# Shaping a nanobody against a MazEF toxin

The target is the mRNA-degrading endonuclease toxin of a MazEF toxin-antitoxin module from Streptomycetaceae.

Target sequence: MTEIQRGSVWRVPTVGRDRTVLVVQHNAVIKHHPGGVACLIIQEVEDARDTLLTVVIEEPVRGAVMASDGHQFRPLRFEQGKCLGYLSAEDMERVNTALRAALDL

Starting nanobody sequence: QVQLQESGGGLVQAGGSLRLSCAVSGSVRGIVSMDWYRQAPGKQRELVASLAALLTPYYADSVKGRFTITRDNAKNTVYLQMNSLKPEDTAVYYCHALKDTGSPYGGTDEYWGQGTQVTVSS

Structure prediction before any mutation:
Amino acid sequence: MTEIQRGSVWRVPTVGRDRTVLVVQHNAVIKHHPGGVACLIIQEVEDARDTLLTVVIEEPVRGAVMASDGHQFRPLRFEQGKCLGYLSAEDMERVNTALRAALDL
Amino acid sequence: QVQLQESGGGLVQAGGSLRLSCAVSGSVRGIVSMDWYRQAPGKQRELVASLAALLTPYYADSVKGRFTITRDNAKNTVYLQMNSLKPEDTAVYYCHALKDTGSPYGGTDEYWGQGTQVTVSS
């Protein structure tokens, strides 16, 4: 199984449907702690609110990332899912900027 | 470098409460988790509670509902409020931090305090 890493995009199973998620958790935390993996759900661009905290991406999938809408997923969900690829460094930096603004960092 | 100093340990009767403090000093930028571990005599050190970036607080099953981890950013201090203490909570409690090194190769530094003894009498 591909290792769970910050910046990776996954399709993960949930009750009743699959979700596309972006891993935003720090790699050290993923490695060292038994809690969940912090993620942002990637929504259809047409369904997403157009806010200053919304980041539209084209790769590895087209979608909208909302930095204010974090979720935690157990590593088991990723074992049952599939890695679709990684955000570019540029897109990940746009997400980082939105996260800093959303978290007042 | 990060320095961690625990305080607040001591002797308490079963059913009582204690609050542990961990003062954090030095170069604190890049800390991605603050944690409490404990080690009882003859046992392995175990994670008790954690505040990790972007996650809700974590608690070991043995302490859920009784212990609360919090932080005060103004004081650079992390707390462990321990209520309804039991003799099996007797241990040395350690403050722990994970820090991102900022290296392009990813590395993480771990920092430990010296520990504070908690003894719960029956």

Residues are numbered sequentially along each chain, not by an antibody scheme. The nanobody starts out covering the target's helix at Ala28, Val29 and His32, the loop residues Gln25, His26, His33 and Pro34, and the strand residues Ala38 and Gln72. All structures here are modeled, so every effect on binding is a prediction, not a measurement.

Each trial mutates the running best, initially the starting nanobody. Mutated residues always belong to the binder, and the residues they touch belong to the target.

## CDR2 and the surface around target His33

Trial 1. Leu55 in CDR2 rests against target Gly36, Ala38 and Gln72. What does leucine 55 to phenylalanine do?

Result: It is predicted to impair binding and is dropped. The model cannot place the variant reliably; a rigid ring may fit poorly where the smaller leucine sits.

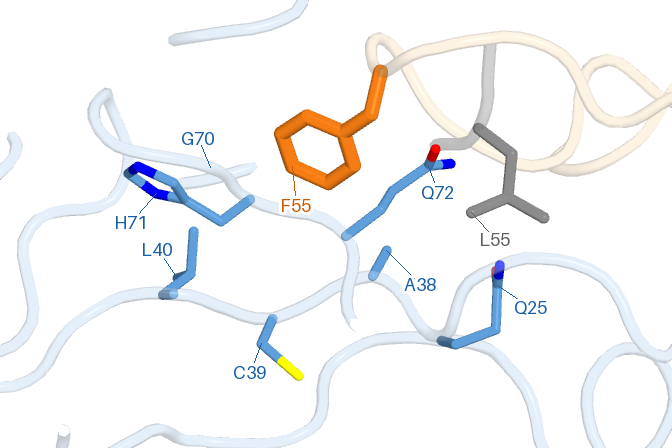
Leucine 55 to phenylalanine near target Gln25, Ala38 and Gln72, with the old side chain gray, the new one orange and target residues blue. The close-ups each come from a single predicted structure, whose polar contacts are dashed; the text goes by what most predictions agree on, which may be fewer bonds.

Trial 2. Ser50 lies against target His33, Tyr58 against Pro34, and Thr108 in CDR3 against Ala28. What follows from serine 50 to leucine, tyrosine 58 to phenylalanine and threonine 108 to isoleucine?

Result: Predicted binding is weaker, with no dependable pose, so the starting design stays. Each mutation removes a hydroxyl, but their effects cannot be separated.

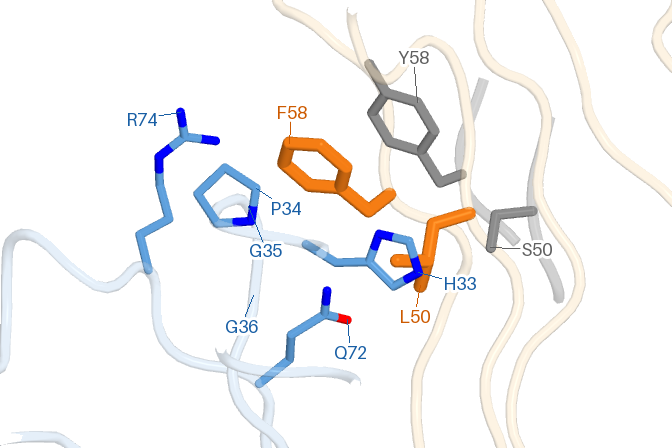
Tyrosine 58 to phenylalanine and serine 50 to leucine near target His33 and Pro34.

Trial 3. Asp35 in CDR1 only grazes target His33. How does aspartate 35 to phenylalanine fare?

Result: It is predicted to improve binding and becomes the running best. Phe35 merely brushes His32, but the pose shifts. Binder Leu98 gains contact with Ala28, and binder Pro104 meets Ala89 and hydrogen-bonds through its backbone to Asn96, while some packing on Val29 and Pro34 is lost. The benefit may come from this repositioning, or from removing a charge that binding would partly bury.

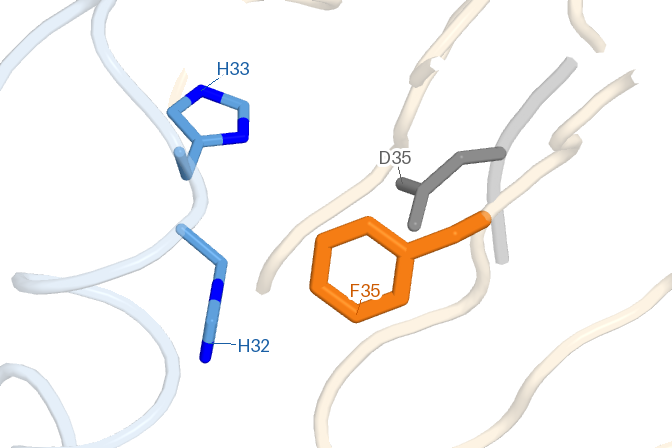
Aspartate 35 to phenylalanine beside target His32 and His33.

Trial 4. Ser50 now hydrogen-bonds to target His33, Leu54 touches Ala38 and Leu103, and Leu55 spans Gln25, His33, Gly36, Ala38 and Gln72. What about serine 50 to threonine, leucine 54 to glycine and leucine 55 to asparagine?

Result: The variant comes out far behind in the prediction and is discarded. Thr50 touches His33 without the hydrogen bond, and Gly54 hardly reaches the target. Asn55 forms hydrogen bonds to Gln25, Gln72 and the Gly36 backbone, yet these probably cannot repay the lost nonpolar packing, since polar groups must shed water to pair.

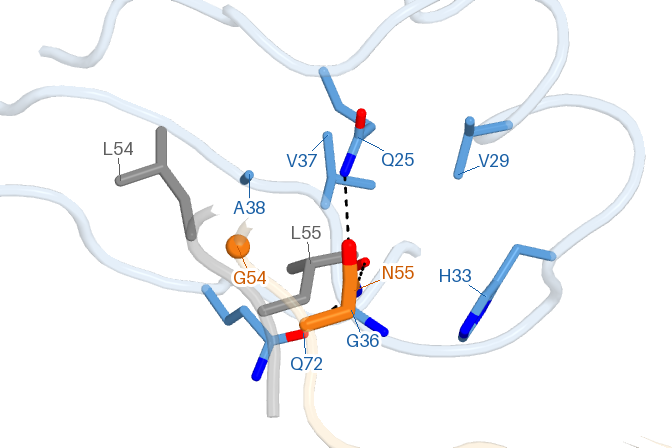
Leucine 55 to asparagine and leucine 54 to glycine near target Gln25, Gly36, Ala38 and Gln72.

Trial 5. Ser33 skims target Val29, Leu55 sits between Gln25 and Gln72, and Tyr58 covers His33 and Pro34. What comes of serine 33 to isoleucine, leucine 55 to tyrosine and tyrosine 58 to histidine?

Result: The set is predicted to diminish binding sharply, gives no reliable pose and is dropped. The ring at 55 is a suspect, as in trial 1, though it is not isolated here.

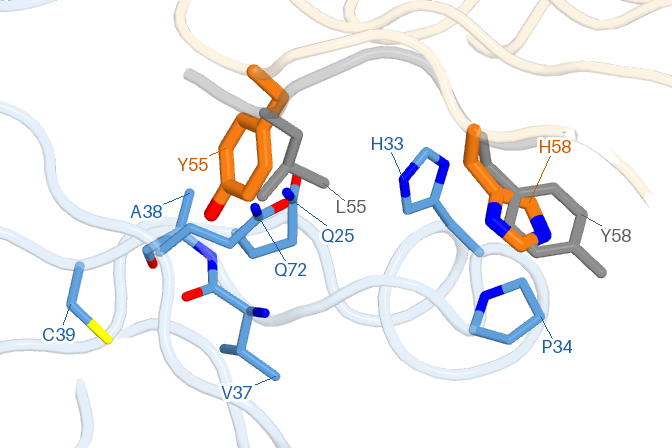
Leucine 55 to tyrosine and tyrosine 58 to histidine, overlaid on the earlier pose near target His33, Pro34 and Gln72.

Trial 6. Phe35 brushes target His32, Ala53 lightly touches Gln25 and Ala38, and Thr108 rests on His26. How do phenylalanine 35 to aspartate, alanine 53 to threonine and threonine 108 to valine fare?

Result: Predicted binding is much weaker and the pose uncertain, so none is kept. Restoring the aspartate plausibly undoes the gain of trial 3, though the other mutations may contribute.

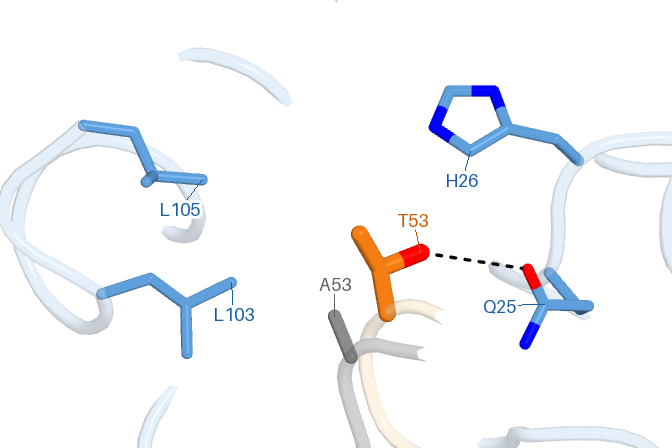
Alanine 53 to threonine near target Gln25, His26 and Leu103.

Trial 7. Leu55 still lies by target Ala38 and Gln72, Pro104 meets Ala89 and Asn96, and Gly106 grazes Arg6 and His26. What do leucine 55 to phenylalanine, proline 104 to leucine and glycine 106 to leucine do?

Result: This variant is predicted to bind far worse, cannot be placed with confidence and is rejected. Besides repeating the ring at 55, it replaces a proline and a glycine that may set the shape of CDR3.

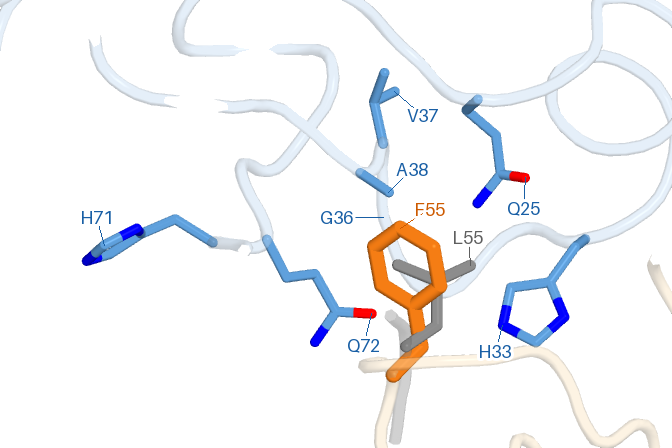
Leucine 55 to phenylalanine, overlaid on the earlier pose near target Gln25, Ala38 and Gln72.

## CDR3 and the helix at target Ala28

Trial 8. Leu98 in CDR3 sits on target Ala28 and Val29. What does leucine 98 to phenylalanine do?

Result: The mutation is predicted to boost binding and is carried forward. Phe98 covers Ala28 and His32, and binder Phe35 now settles against His33. A flat ring probably suits the surface offered by a small alanine and a histidine.

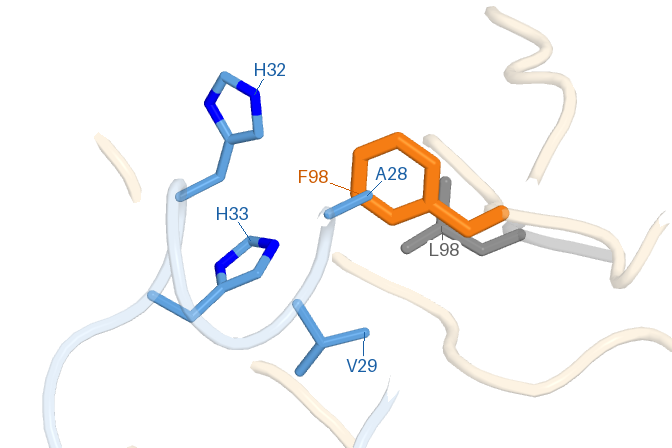
Leucine 98 to phenylalanine near target Ala28, Val29, His32 and His33.

Trial 9. Binder Ser103 only just reaches target Asn96. What happens with serine 103 to tyrosine?

Result: Predicted binding is far weaker, with no trustworthy pose, and the serine stays. Its slight contact does not explain this; the large ring may disturb the loop.

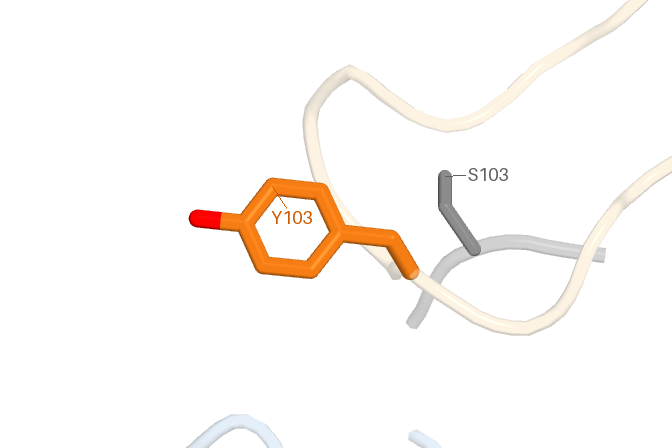
Serine 103 to tyrosine, with no target residue close enough to draw.

Trial 10. Ser33 skims target Val29, Phe98 covers Ala28 and His32, and Gly102 grazes Arg100. What follows from serine 33 to methionine, phenylalanine 98 to serine and glycine 102 to aspartate?

Result: The trio comes out well behind in the prediction, lacks a reliable pose and is dropped. Losing the ring at 98 is a plausible cause, though unproven.

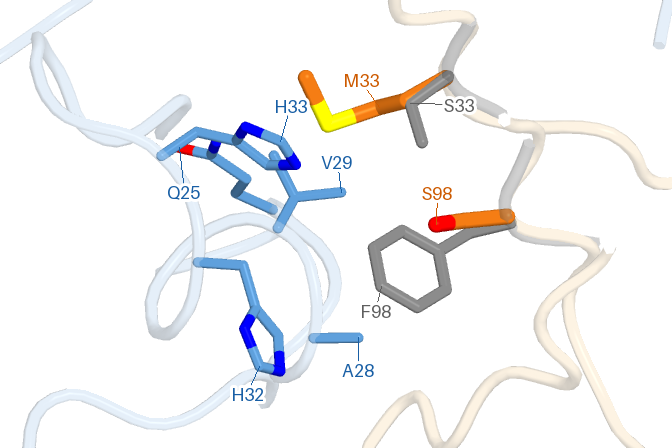
Phenylalanine 98 to serine and serine 33 to methionine, overlaid on the earlier pose near target Ala28, Val29 and His32.

Trial 11. With Phe98 on target Ala28 and His32, how does phenylalanine 98 to glutamine fare alone?

Result: It is predicted to impair binding severely and is not kept. Gln98 makes only glancing contact with Ala28 and Val29, and binder Asp100 loses its hydrogen bond and packing with His26. The ring seems both to cover the helix and to steady the neighboring loop.

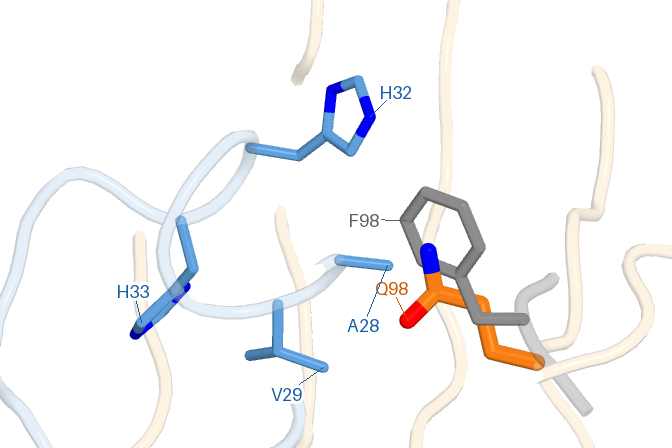
Phenylalanine 98 to glutamine near target Ala28, Val29 and His32.

## The rim, from target Gln72 to Arg100

Trial 12. Arg29 in CDR1 brushes target Leu105, Phe35 lies on His33, and Leu55 touches Gln25, Ala38 and Gln72. What about arginine 29 to methionine, phenylalanine 35 to tyrosine and leucine 55 to histidine?

Result: The variant is predicted to bind much worse, with its placement in doubt, and is discarded. It again puts a ring at 55, but the lost charge or added hydroxyl could also matter.

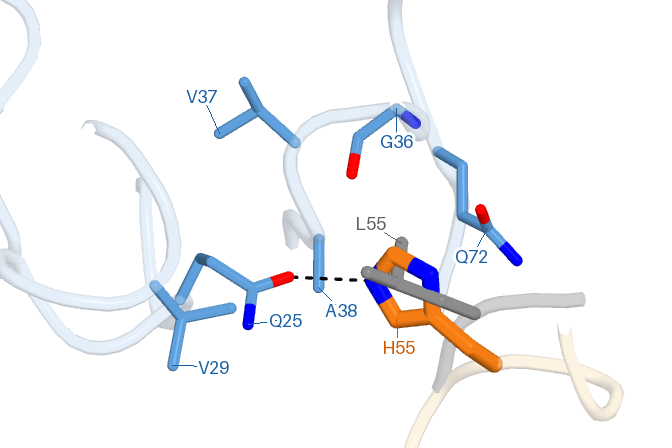
Leucine 55 to histidine near target Gln25, Ala38 and Gln72.

Trial 13. Val32 touches target His26, and Tyr58 touches Pro34. Binder Tyr105 lies against Gly7, Ala89 and Met92 and hydrogen-bonds to the backbone of Leu87 and Ala89. What comes of valine 32 to serine, tyrosine 58 to tryptophan and tyrosine 105 to valine?

Result: Predicted binding is far weaker and no pose is convincing, so the running best stands. Valine lacks the reach and hydroxyl of Tyr105, which may account for part of the loss.

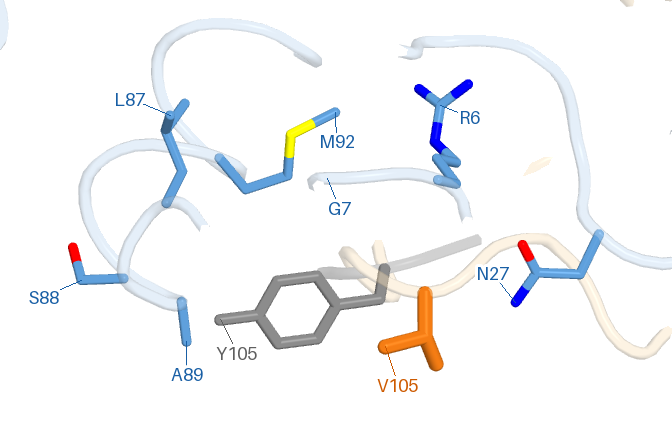
Tyrosine 105 to valine near target Gly7, Leu87, Ala89 and Met92.

Trial 14. Thr56 in CDR2 lightly touches target Gln72. What does threonine 56 to serine do?

Result: Predicted binding is about the same, and the threonine stays. Ser56 grazes His33 and Gln72, suggesting that the methyl group adds little.

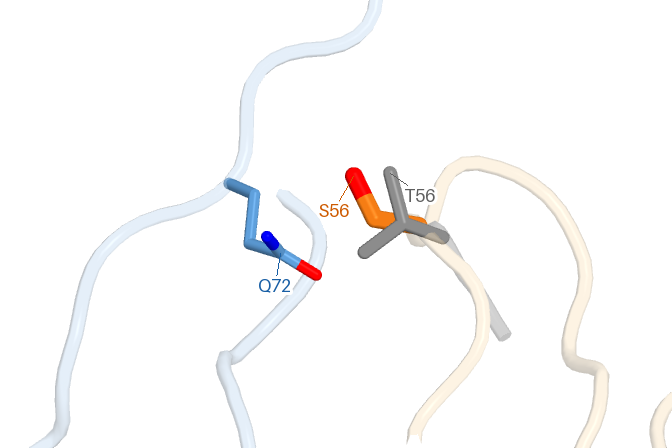
Threonine 56 to serine beside target Gln72.

Trial 15. Phe98 still covers target Ala28 and His32. How does phenylalanine 98 to tyrosine compare?

Result: The two come out level in the prediction, and phenylalanine is retained. Tyr98 keeps both contacts and adds a hydrogen bond to His32, which perhaps only replaces one with water.

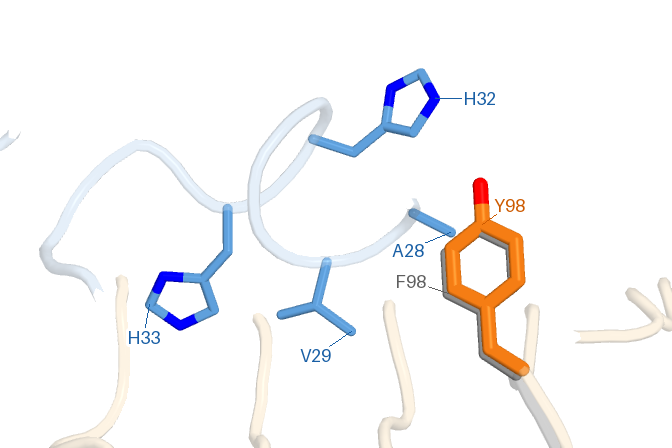
Phenylalanine 98 to tyrosine near target Ala28 and His32.

Trial 16. Met34 has no lasting target contact, Ala53 skims Ala38 and Leu103, and Leu55 touches Gln25, Ala38 and Gln72. What follows from methionine 34 to valine, alanine 53 to valine and leucine 55 to methionine?

Result: The combination is predicted to bind better and becomes the running best. Val34 still makes no steady contact, Val53 brushes Gln25 and Ala38, and Met55 lies across Gln25, His33, Gly36 and Gln72. Flexible methionine may follow this surface well, but no single mutation can be credited.

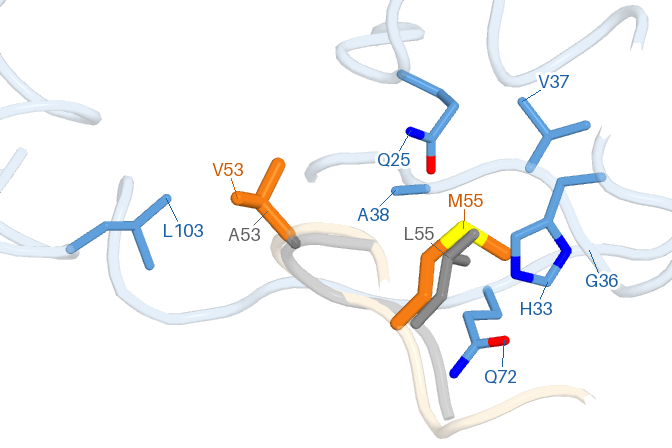
Leucine 55 to methionine and alanine 53 to valine near target Gln25, His33, Ala38 and Gln72.

Trial 17. Ser50 hydrogen-bonds to target His33, Phe98 covers Ala28 and His32, and Tyr105 reaches Gly7, Leu87, Ala89 and Met92. What do serine 50 to glycine, phenylalanine 98 to serine and tyrosine 105 to leucine do?

Result: They are predicted to diminish binding greatly, leave no dependable pose and are dropped. Removing two rings and the serine hydroxyl probably loosens separate parts of the interface at once.

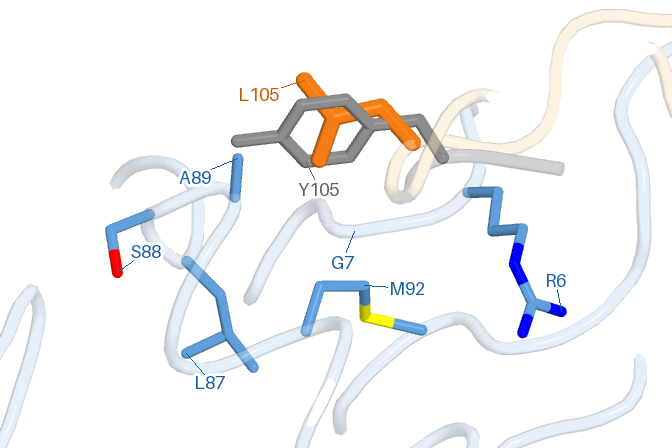
Tyrosine 105 to leucine near target Gly7, Leu87, Ala89 and Met92.

Trial 18. Gly102 grazes target Glu93 and Arg100. What happens with glycine 102 to asparagine?

Result: Predicted binding is essentially unchanged, and the glycine stays. Asn102 touches the same residues just as lightly, so it likely sits in solvent.

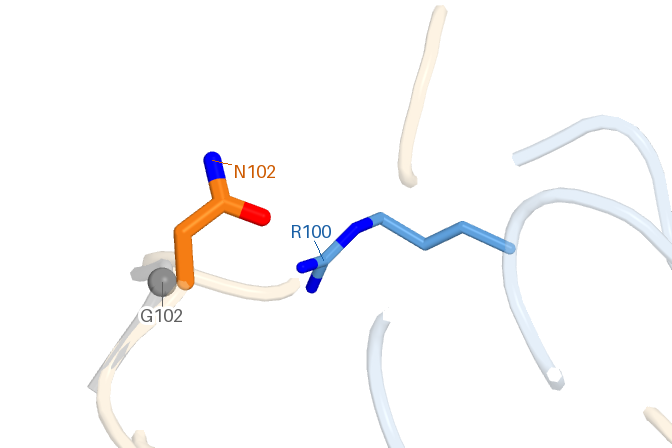
Glycine 102 to asparagine beside target Arg100.

## The whole interface

The best design overall comes from trial 16 and differs from the start at Val34, Phe35, Val53, Met55 and Phe98. It is predicted to bind far better than the starting nanobody, with moderate confidence in the modeled interface.

Final sequence: QVQLQESGGGLVQAGGSLRLSCAVSGSVRGIVSVFWYRQAPGKQRELVASLAVLMTPYYADSVKGRFTITRDNAKNTVYLQMNSLKPEDTAVYYCHAFKDTGSPYGGTDEYWGQGTQVTVSS

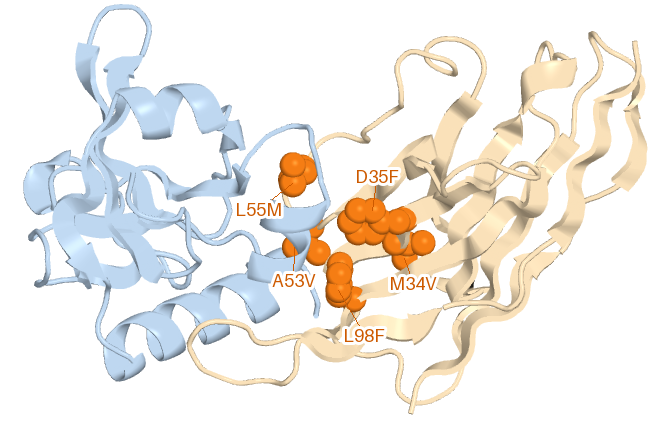
The final complex, with the target pale blue, the binder pale orange and side chains that differ from the start as orange spheres.

The predictions favor aromatic rings over the target's Ala28, His32 and His33: phenylalanine at binder position 35, and phenylalanine or tyrosine at 98. In CDR2 they favor nonpolar side chains without rings, with Leu54 against target Ala38 and Leu103, and methionine or leucine at 55 between Gln25 and Gln72.

The modeled interface also rests on binder Ser50 bonding to His33, Asp100 bonding to His26, Tyr58 covering Pro34, and Pro104 and Tyr105 meeting the region around Ala89. These are worth keeping, although none is tested alone. Binder positions 56 and 102 tolerate the small polar replacements tried.

The predictions argue against rings at 55, aspartate at 35, glutamine or serine at 98, tyrosine at 103, and trading nonpolar packing for extra hydrogen bonds.